Q: The target is a homing endonuclease LAGLIDADG domain-containing protein from the Patescibacteria group, and the binder is a nanobody.

Target sequence: MVSADYIVGLTDGEGCFYVNLRPDATPRSKQSAVETHFYLKLRDDHLDLLKEVKEAFGCGAIYYQKERRQNHSPCYRFGINSQKDVQEVLIPFFEEHPLRGPKQVSFLLFKQIAKMVFTKEHLTSEGLEKIRRLKLTMNHRARPVREIRSPGGNVTKP

Starting nanobody: QVQLQESGGGLVQAGGSLKLSCTASGLYDELGIMGWFRQIARKKREFVASIMIAIELRNYLDSVKGRFIISRDDAKNTLYLQMNSLKPEDTAVYYCAAAGRPRRFKDESEYDYWGQGTQVTVSS

Modelled complex:
């Protein structure tokens, strides 16, 4: 089982804090307009490492990502996707064990958005607009969200 | 098998402090999580605090955040709960609990090992 410092280091290198704003969402929609995810994507020879990360967090799932392009190796992706696990495990972990690289800023913005979703502030027009601005700030400090987002296609998890 | 024994309970005035201990015997090194629950009168046990050992992740009941501190001494196989700024509402039987790999740290059914409990009484 991996340590807290190992997970911090791995996340500084390979981690992704991802916020998805669904295009058809409205402030009154019963569907979640705002999704919060954490991903670690590694080549397929790192499956055992991702299993150790999953065991250490006690939550999340591992997905196989089939190769879609020439010159791209298959990958596995560890994901923490549920609102409950993000709030109860992921956010407190990185609050207690801060990232050391530029992703610390991404985490802080992600945390603010996740807390707004938890308190249902995203269901108001004001709250959703604030979340949109925070997401734009994340994009200016990191790669565009659409390119960081899960690659569409082959996901083996139900 | 792990056996848990609490100590350090007692009577204290509101605003005071108390430190609970939970000594584990048996397969301590196989534990993935330890925590504290409390039971007020005949109510169901409620989560108080936990530590996920490998990743050193601490969680607290909202009403005790900033007042209670969970910690461990691995050399003594002992879990602690430092309780500060105690209120009469904190009066309860406090239980130490442990498990190998729980997913739902707030859910008492996820814990395999339990102590006998220690009474904490906070007077006005």
């Amino acid at each position: 089982m991996v340590s807290a410092d190992y997970i911090v280091g791995l996340t500084d290198g390979e981690g992704c804090f991802y916020v998805n704003l669904r295009p058809d969402a409205t402030p009154r929609s019963k569907q979640s307009a705002v999704e919060t995810h954490f991903y670690l994507k590694l080549r397929d020879d790192h499956l055992d490492l991702l299993k150790e990360v999953k065991e250490a967090f006690g939550c999340g799932a591992i997905y196989y990502q089939k190769e879609r392009r020439q010159n791209h190796s298959p990958c596995y992706r560890f994901g923490i996707n549920s609102q409950k696990d993000v709030q109860e495990v992921l956010i407190p972990f990185f609050e207690e064990h801060p990232l050391r690289g530029p992703k610390q800023v991404s985490f802080l913005l992600f945390k603010q958005i996740a807390k707004m979703v938890f308190t249902k502030e995203h269901l108001t027009s004001e709250g959703l607009e604030k979340i949109r601005r925070l997401k734009l700030t994340m994009n200016h400090r990191a790669r565009p969200v659409r390119e960081i987002r899960s690659p569409g296609g082959n996901v083996t998890k139900p | 098998q792990v056996q848990l024994q609490e100590s350090g309970g007692g009577l204290v005035q509101a605003g005071g402090s108390l430190k609970l201990s939970c000594t584990a015997s048996g397969l301590y090194d196989e534990l993935g999580i330890m925590g504290w629950f409390r039971q007020i009168a005949r109510k169901k046990r409620e989560f108080v605090a936990s530590i996920m050992i490998a990743i050193e992740l601490r969680n607290y009941l909202d009403s005790v955040k900033g007042r209670f501190i969970i910690s461990r001494d691995d050399a003594k196989n002992t879990l602690y709960l430092q309780m500060n700024s105690l209120k009469p509402e904190d009066t309860a039987v406090y239980y130490c609990a442990a498990a190998g790999r729980p997913r739902r740290f707030k859910d008492e059914s996820e814990y395999d090992y339990w102590g006998q409990g220690t009474q904490v009484t906070v007077s006005s």

How does the starting design sit?

A: Mainly through CDR2, with residues numbered sequentially along each chain rather than by an antibody scheme. The binder's I55 and L57 cover a hydrophobic patch formed by the target's A56, F57, V89, P92 and F93, and the binder's A54 touches target M1. Binder I55 and E56 make backbone hydrogen bonds with target H97, while binder R58 engages target E96. From CDR3, R101 forms a salt bridge with target E55, and F105 and K106 meet target E88.

All structures and binding outcomes here come from a model, and none is a measurement. Each mutant is compared with the incumbent, the best design up to that point.

Q: What does R58L do in the binder's CDR2?

A: The predicted effect is negative. R58 has a salt bridge and a backbone hydrogen bond with target E96, whereas the mutant cannot be placed reliably on the target. Leucine cannot pair with a carboxylate, so the lost charge is a plausible cause.

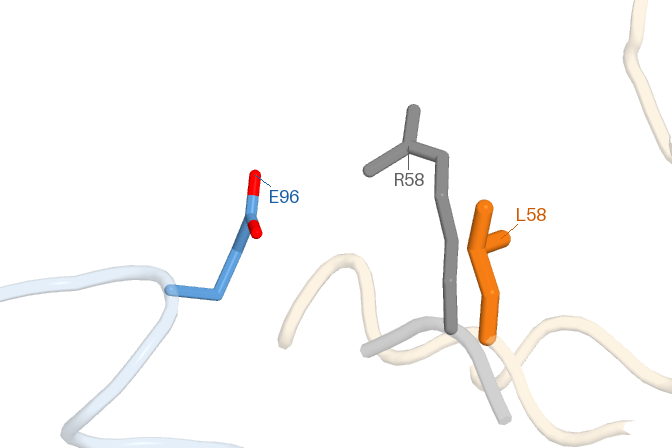
R58L is shown beside target E96, with the old side chain in gray, the new one in orange and target residues in blue. Each close-up shows one of several predicted models, with close polar atoms joined by dashes; the text follows the consensus of the predictions, so the two can differ.

Q: And A54R, in the same loop?

A: Here the predicted effect is positive, and A54R joins the incumbent. Both alanine and arginine lie against target M1. Arginine offers a longer reach and a charged tip, but the contact partner is unchanged, so the reason for the gain is unclear.

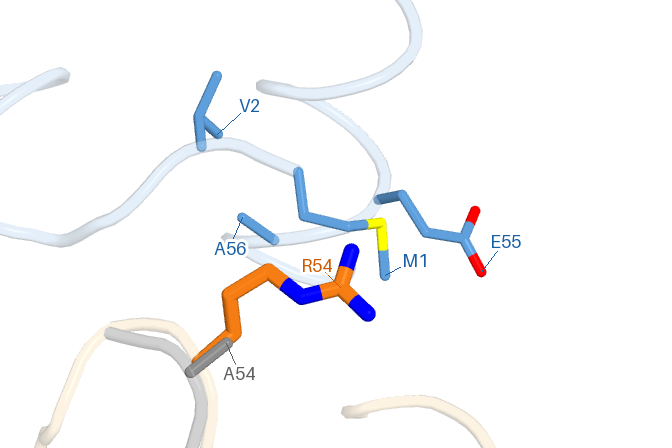
A54R is shown with target M1, V2, E55 and A56.

Q: How does I55M fare?

A: It has a negative predicted effect. The binder's isoleucine nestles against target A56, F57 and F93, and with methionine the model settles on no dependable arrangement. Methionine is also hydrophobic, but its flexible, unbranched chain may fill this spot less snugly.

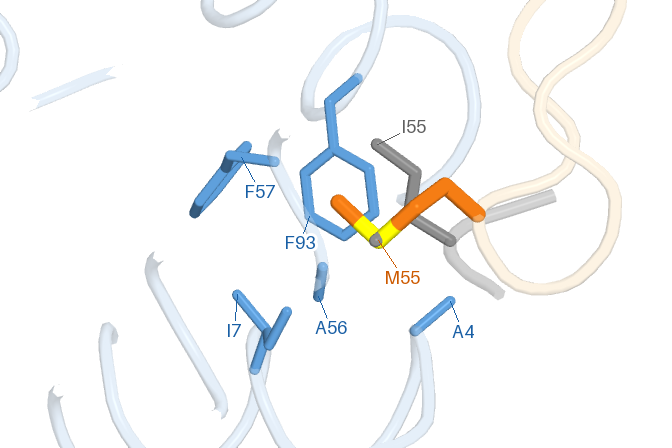
I55M is shown among target A4, I7, A56, F57 and F93.

Q: What about F105D, in CDR3?

A: The predicted effect is negative. The binder's phenylalanine rests against target E88, and the aspartate mutant's placement is uncertain. Trading a broad ring for a small acid probably removes contact surface and puts like charges close together.

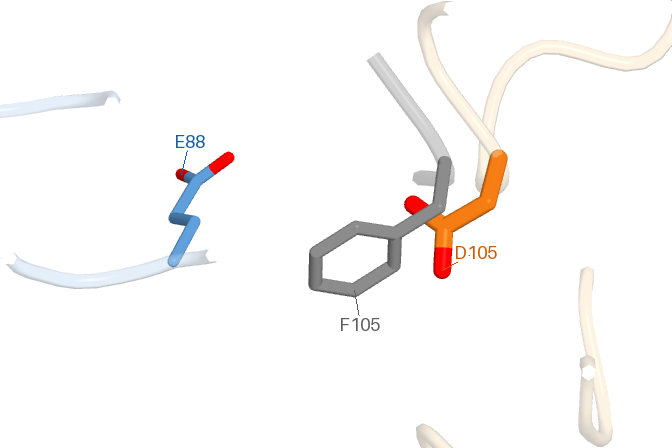
F105D is shown next to target E88.

Q: What happens with I55L?

A: This has a positive predicted effect, so the incumbent becomes A54R+I55L. Leucine keeps the contacts with target A56, F57 and F93 and the backbone hydrogen bond to target H97, and the binder's E56 now reaches target A4. Leucine is the same size as isoleucine but branches farther from the backbone, which may let the loop settle more closely.

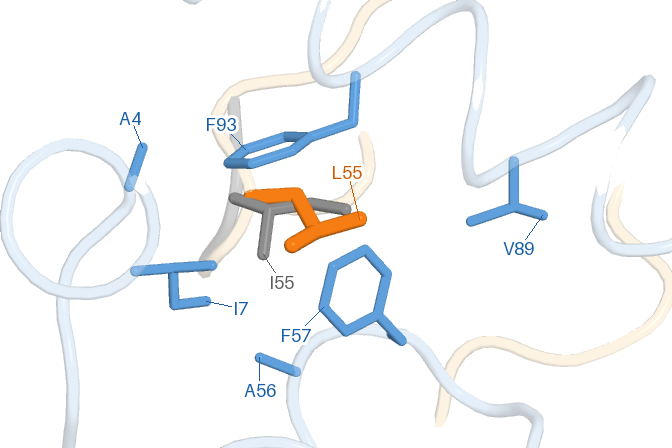
I55L is shown among target A4, I7, A56, F57, V89 and F93.

Q: What does N59W bring to CDR2?

A: A negative predicted effect. The binder's asparagine only grazes target E88, and tryptophan forms a hydrogen bond to that residue's backbone. However, binder M52 loses target V89, and binder R54 loses both its contact with target A56 and its backbone-to-backbone hydrogen bond with target A4. The bulky ring seems to win its bond by displacing the rest of the loop.

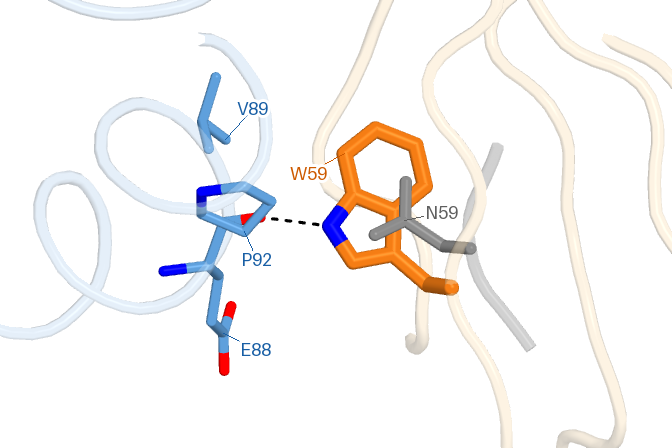
N59W is shown with target E88, V89 and P92.

Q: How does R54N compare with the incumbent?

A: Its predicted effect is negative. Asparagine keeps the binder's contact with target M1 and the backbone bond with target A4, and adds a hydrogen bond to M1's backbone, but it no longer touches target A56. Elsewhere, binder P102 gains target M1 and binder K106 regains its salt bridge to target E88, while binder M52 and E56 lose target V89 and A4 respectively. The close fit of CDR2 may matter more than the added polar contacts.

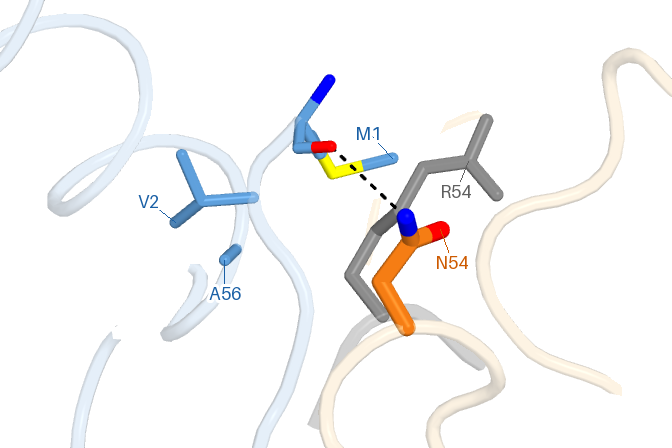
R54N is shown with target M1, V2 and A56.

Q: And R54M?

A: The predicted effect is strongly negative. The binder's arginine touches target M1 and A56 and bonds through its backbone to target A4, but methionine yields no trustworthy complex. Since methionine is also long, length alone seems insufficient. Arginine's charged tip may matter, although it shows no salt bridge.

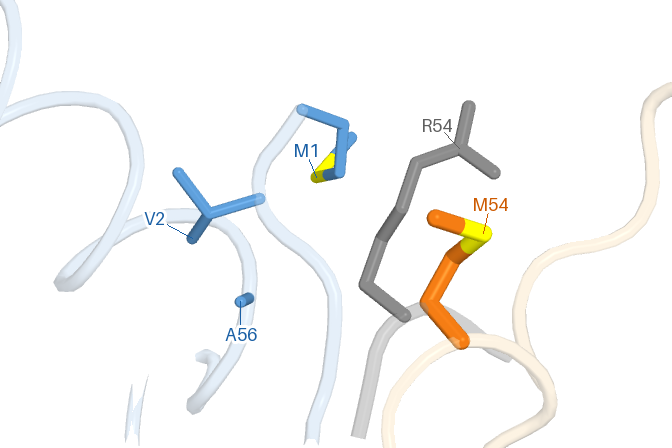
R54M is shown with target M1, V2 and A56.

Q: What comes of the binder mutation L57F?

A: A large negative predicted effect. In the incumbent, this leucine sits against target P92 and F93, and with phenylalanine the binding arrangement is unresolved. A rigid aromatic ring may be too large or too flat for this stretch of helix.

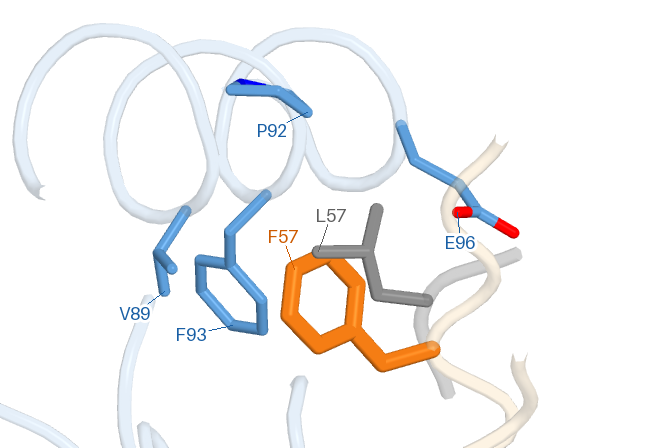
L57F is shown with target V89, P92, F93 and E96.

Q: What about N59H?

A: The predicted effect is positive, and N59H is carried forward. The binder's histidine turns a glancing contact with target E88 into a hydrogen bond to its backbone, and binder K106 recovers its salt bridge with E88. Tryptophan makes that backbone bond too, but the smaller histidine ring apparently does so without disturbing its neighbors.

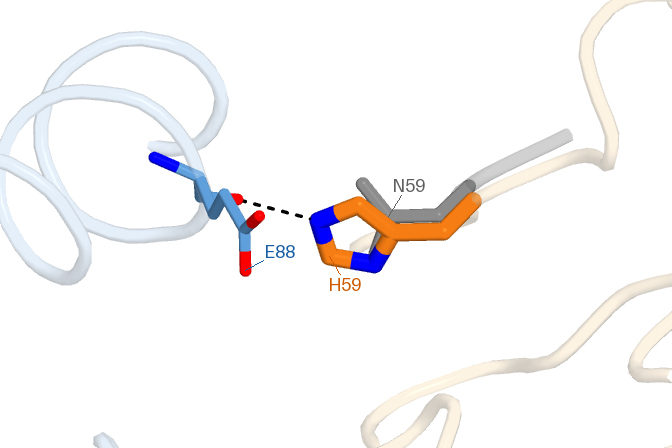
N59H is shown next to target E88.

Q: How does M52P fare in CDR2?

A: Its predicted effect is strongly negative. The binder's methionine lies across target F57 and V89, and the proline mutant finds no reliable position. Proline is shorter, lacks a backbone NH and restricts the chain, so it could both remove hydrophobic contact and distort the loop.

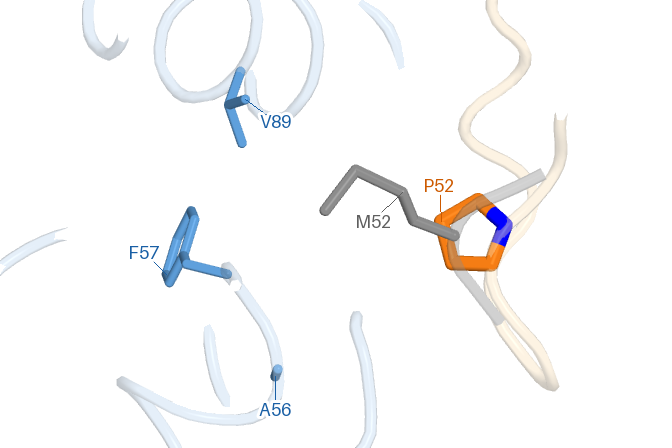
M52P, with the mutant laid onto the earlier design's pose, is shown with target A56, F57 and V89.

Q: What does R104G do in CDR3?

A: It has a positive predicted effect and enters the incumbent. The binder's arginine has no lasting contact with the target, and glycine just brushes target G58, while binder R101 comes to rest against target E55. Removing a large side chain and freeing the backbone may let CDR3 sit better, an indirect benefit.

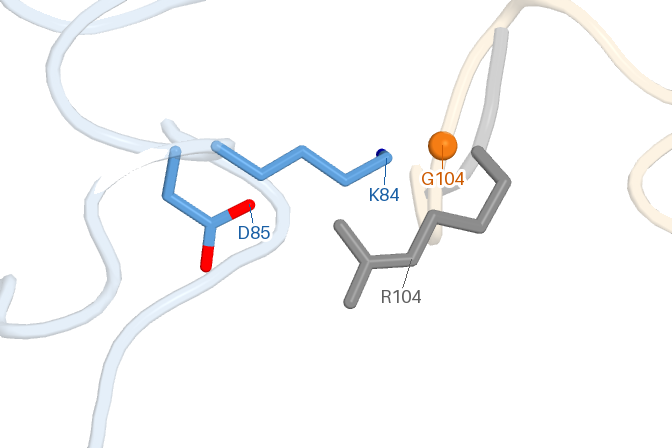
R104G is shown with target K84 and D85.

Q: What about L55F?

A: The predicted effect is strongly negative. The binder's leucine fits against target A56, F57 and F93, but the model cannot place the phenylalanine mutant with confidence. The site seems to have too little room for a ring, even with aromatic neighbors.

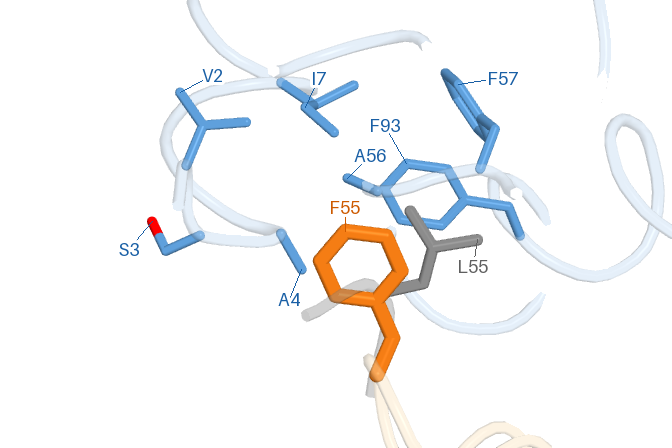
L55F is shown among target V2, S3, A4, I7, A56, F57 and F93.

Q: And L55M?

A: That has a large negative predicted effect. Methionine keeps leucine's contacts, including the backbone bond to target H97, and extends to target I7. Yet binder M52 loses target V89, binder R54 loses target A56, and binder E56 loses target A4. The longer chain may shift the surrounding loop. Taken with I55M, this suggests that the position favors a compact, branched side chain.

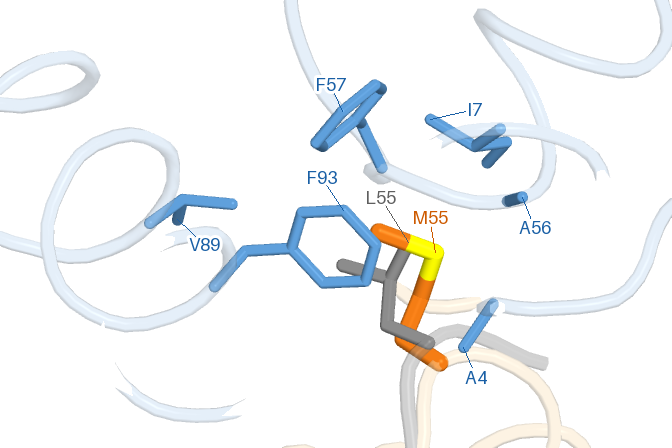
L55M is shown among target A4, I7, A56, F57, V89 and F93.

Q: What happens with P102V in CDR3?

A: The predicted effect is about neutral, and the incumbent stays. The binder's proline skims target E55, A56 and G58. Valine makes firmer contact with G58, but binder R101 loses its contact with target E55, so the gain and loss may cancel.

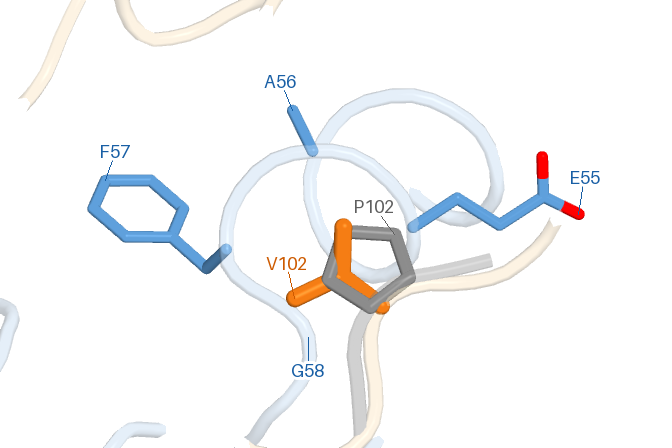
P102V is shown with target E55, A56, F57 and G58.

Q: What does the reversion H59N do?

A: Its predicted effect is negative. The binder's hydrogen bond to the backbone of target E88 gives way to a faint touch, and binder L57 loses target V89. This supports the view that histidine helps hold CDR2 in place, now in a design that also carries R104G.

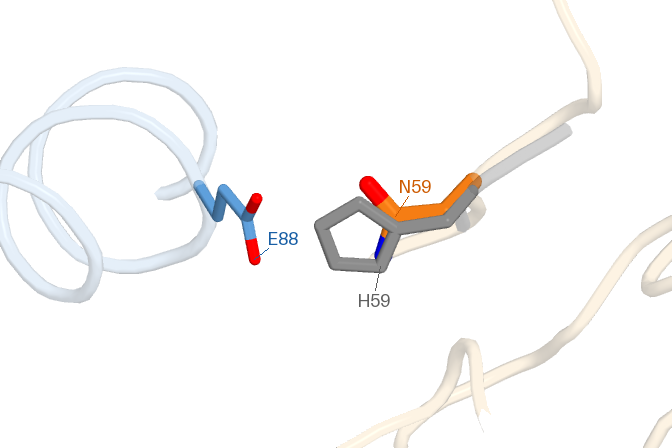
H59N is shown next to target E88.

Q: Which design is best overall?

A: A54R+I55L+N59H+R104G. Its predicted effect relative to the start is strongly positive, and its interface is modelled with confidence.

Final nanobody: QVQLQESGGGLVQAGGSLKLSCTASGLYDELGIMGWFRQIARKKREFVASIMIRLELRHYLDSVKGRFIISRDDAKNTLYLQMNSLKPEDTAVYYCAAAGRPRGFKDESEYDYWGQGTQVTVSS

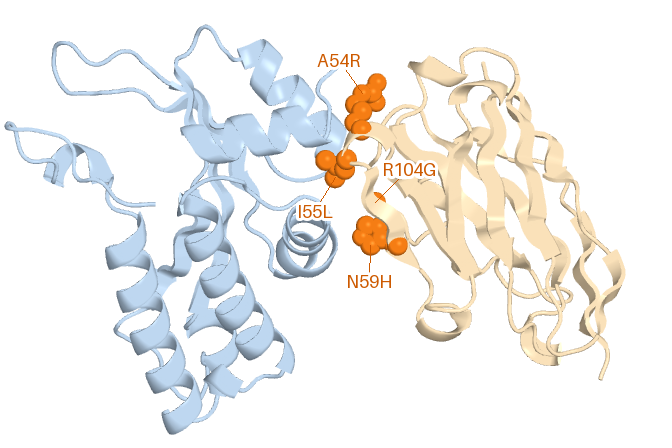
The whole final complex is shown with the target in pale blue, the binder in pale orange and the side chains that differ from the start as orange spheres.

Q: What does this target want from a binder?

A: The predictions favor a closely fitted hydrophobic CDR2. Binder M52, L55 and L57 cover the target's A56, F57, V89, P92 and F93, with backbone hydrogen bonds from binder L55 and E56 to target H97. Shape matters here: leucine is preferred at binder positions 55 and 57, and methionine at 52.

Around that core, the predictions favor arginine at binder position 54, against target M1 and A56, and histidine at 59, a modest-sized donor for the backbone of target E88. Arginine is preferred to leucine at binder position 58, although its starting contacts with target E96 are not evident in the final interface. In CDR3, R101 meets target E55, F105 and K106 flank target E88, glycine is favored at 104, and 102 accepts proline or valine.

The predictions disfavor phenylalanine at binder positions 55 and 57, methionine at 54 and 55, asparagine at 54, proline at 52, tryptophan at 59 and aspartate at 105. An extra contact tends not to pay when it costs the rest of CDR2 its fit.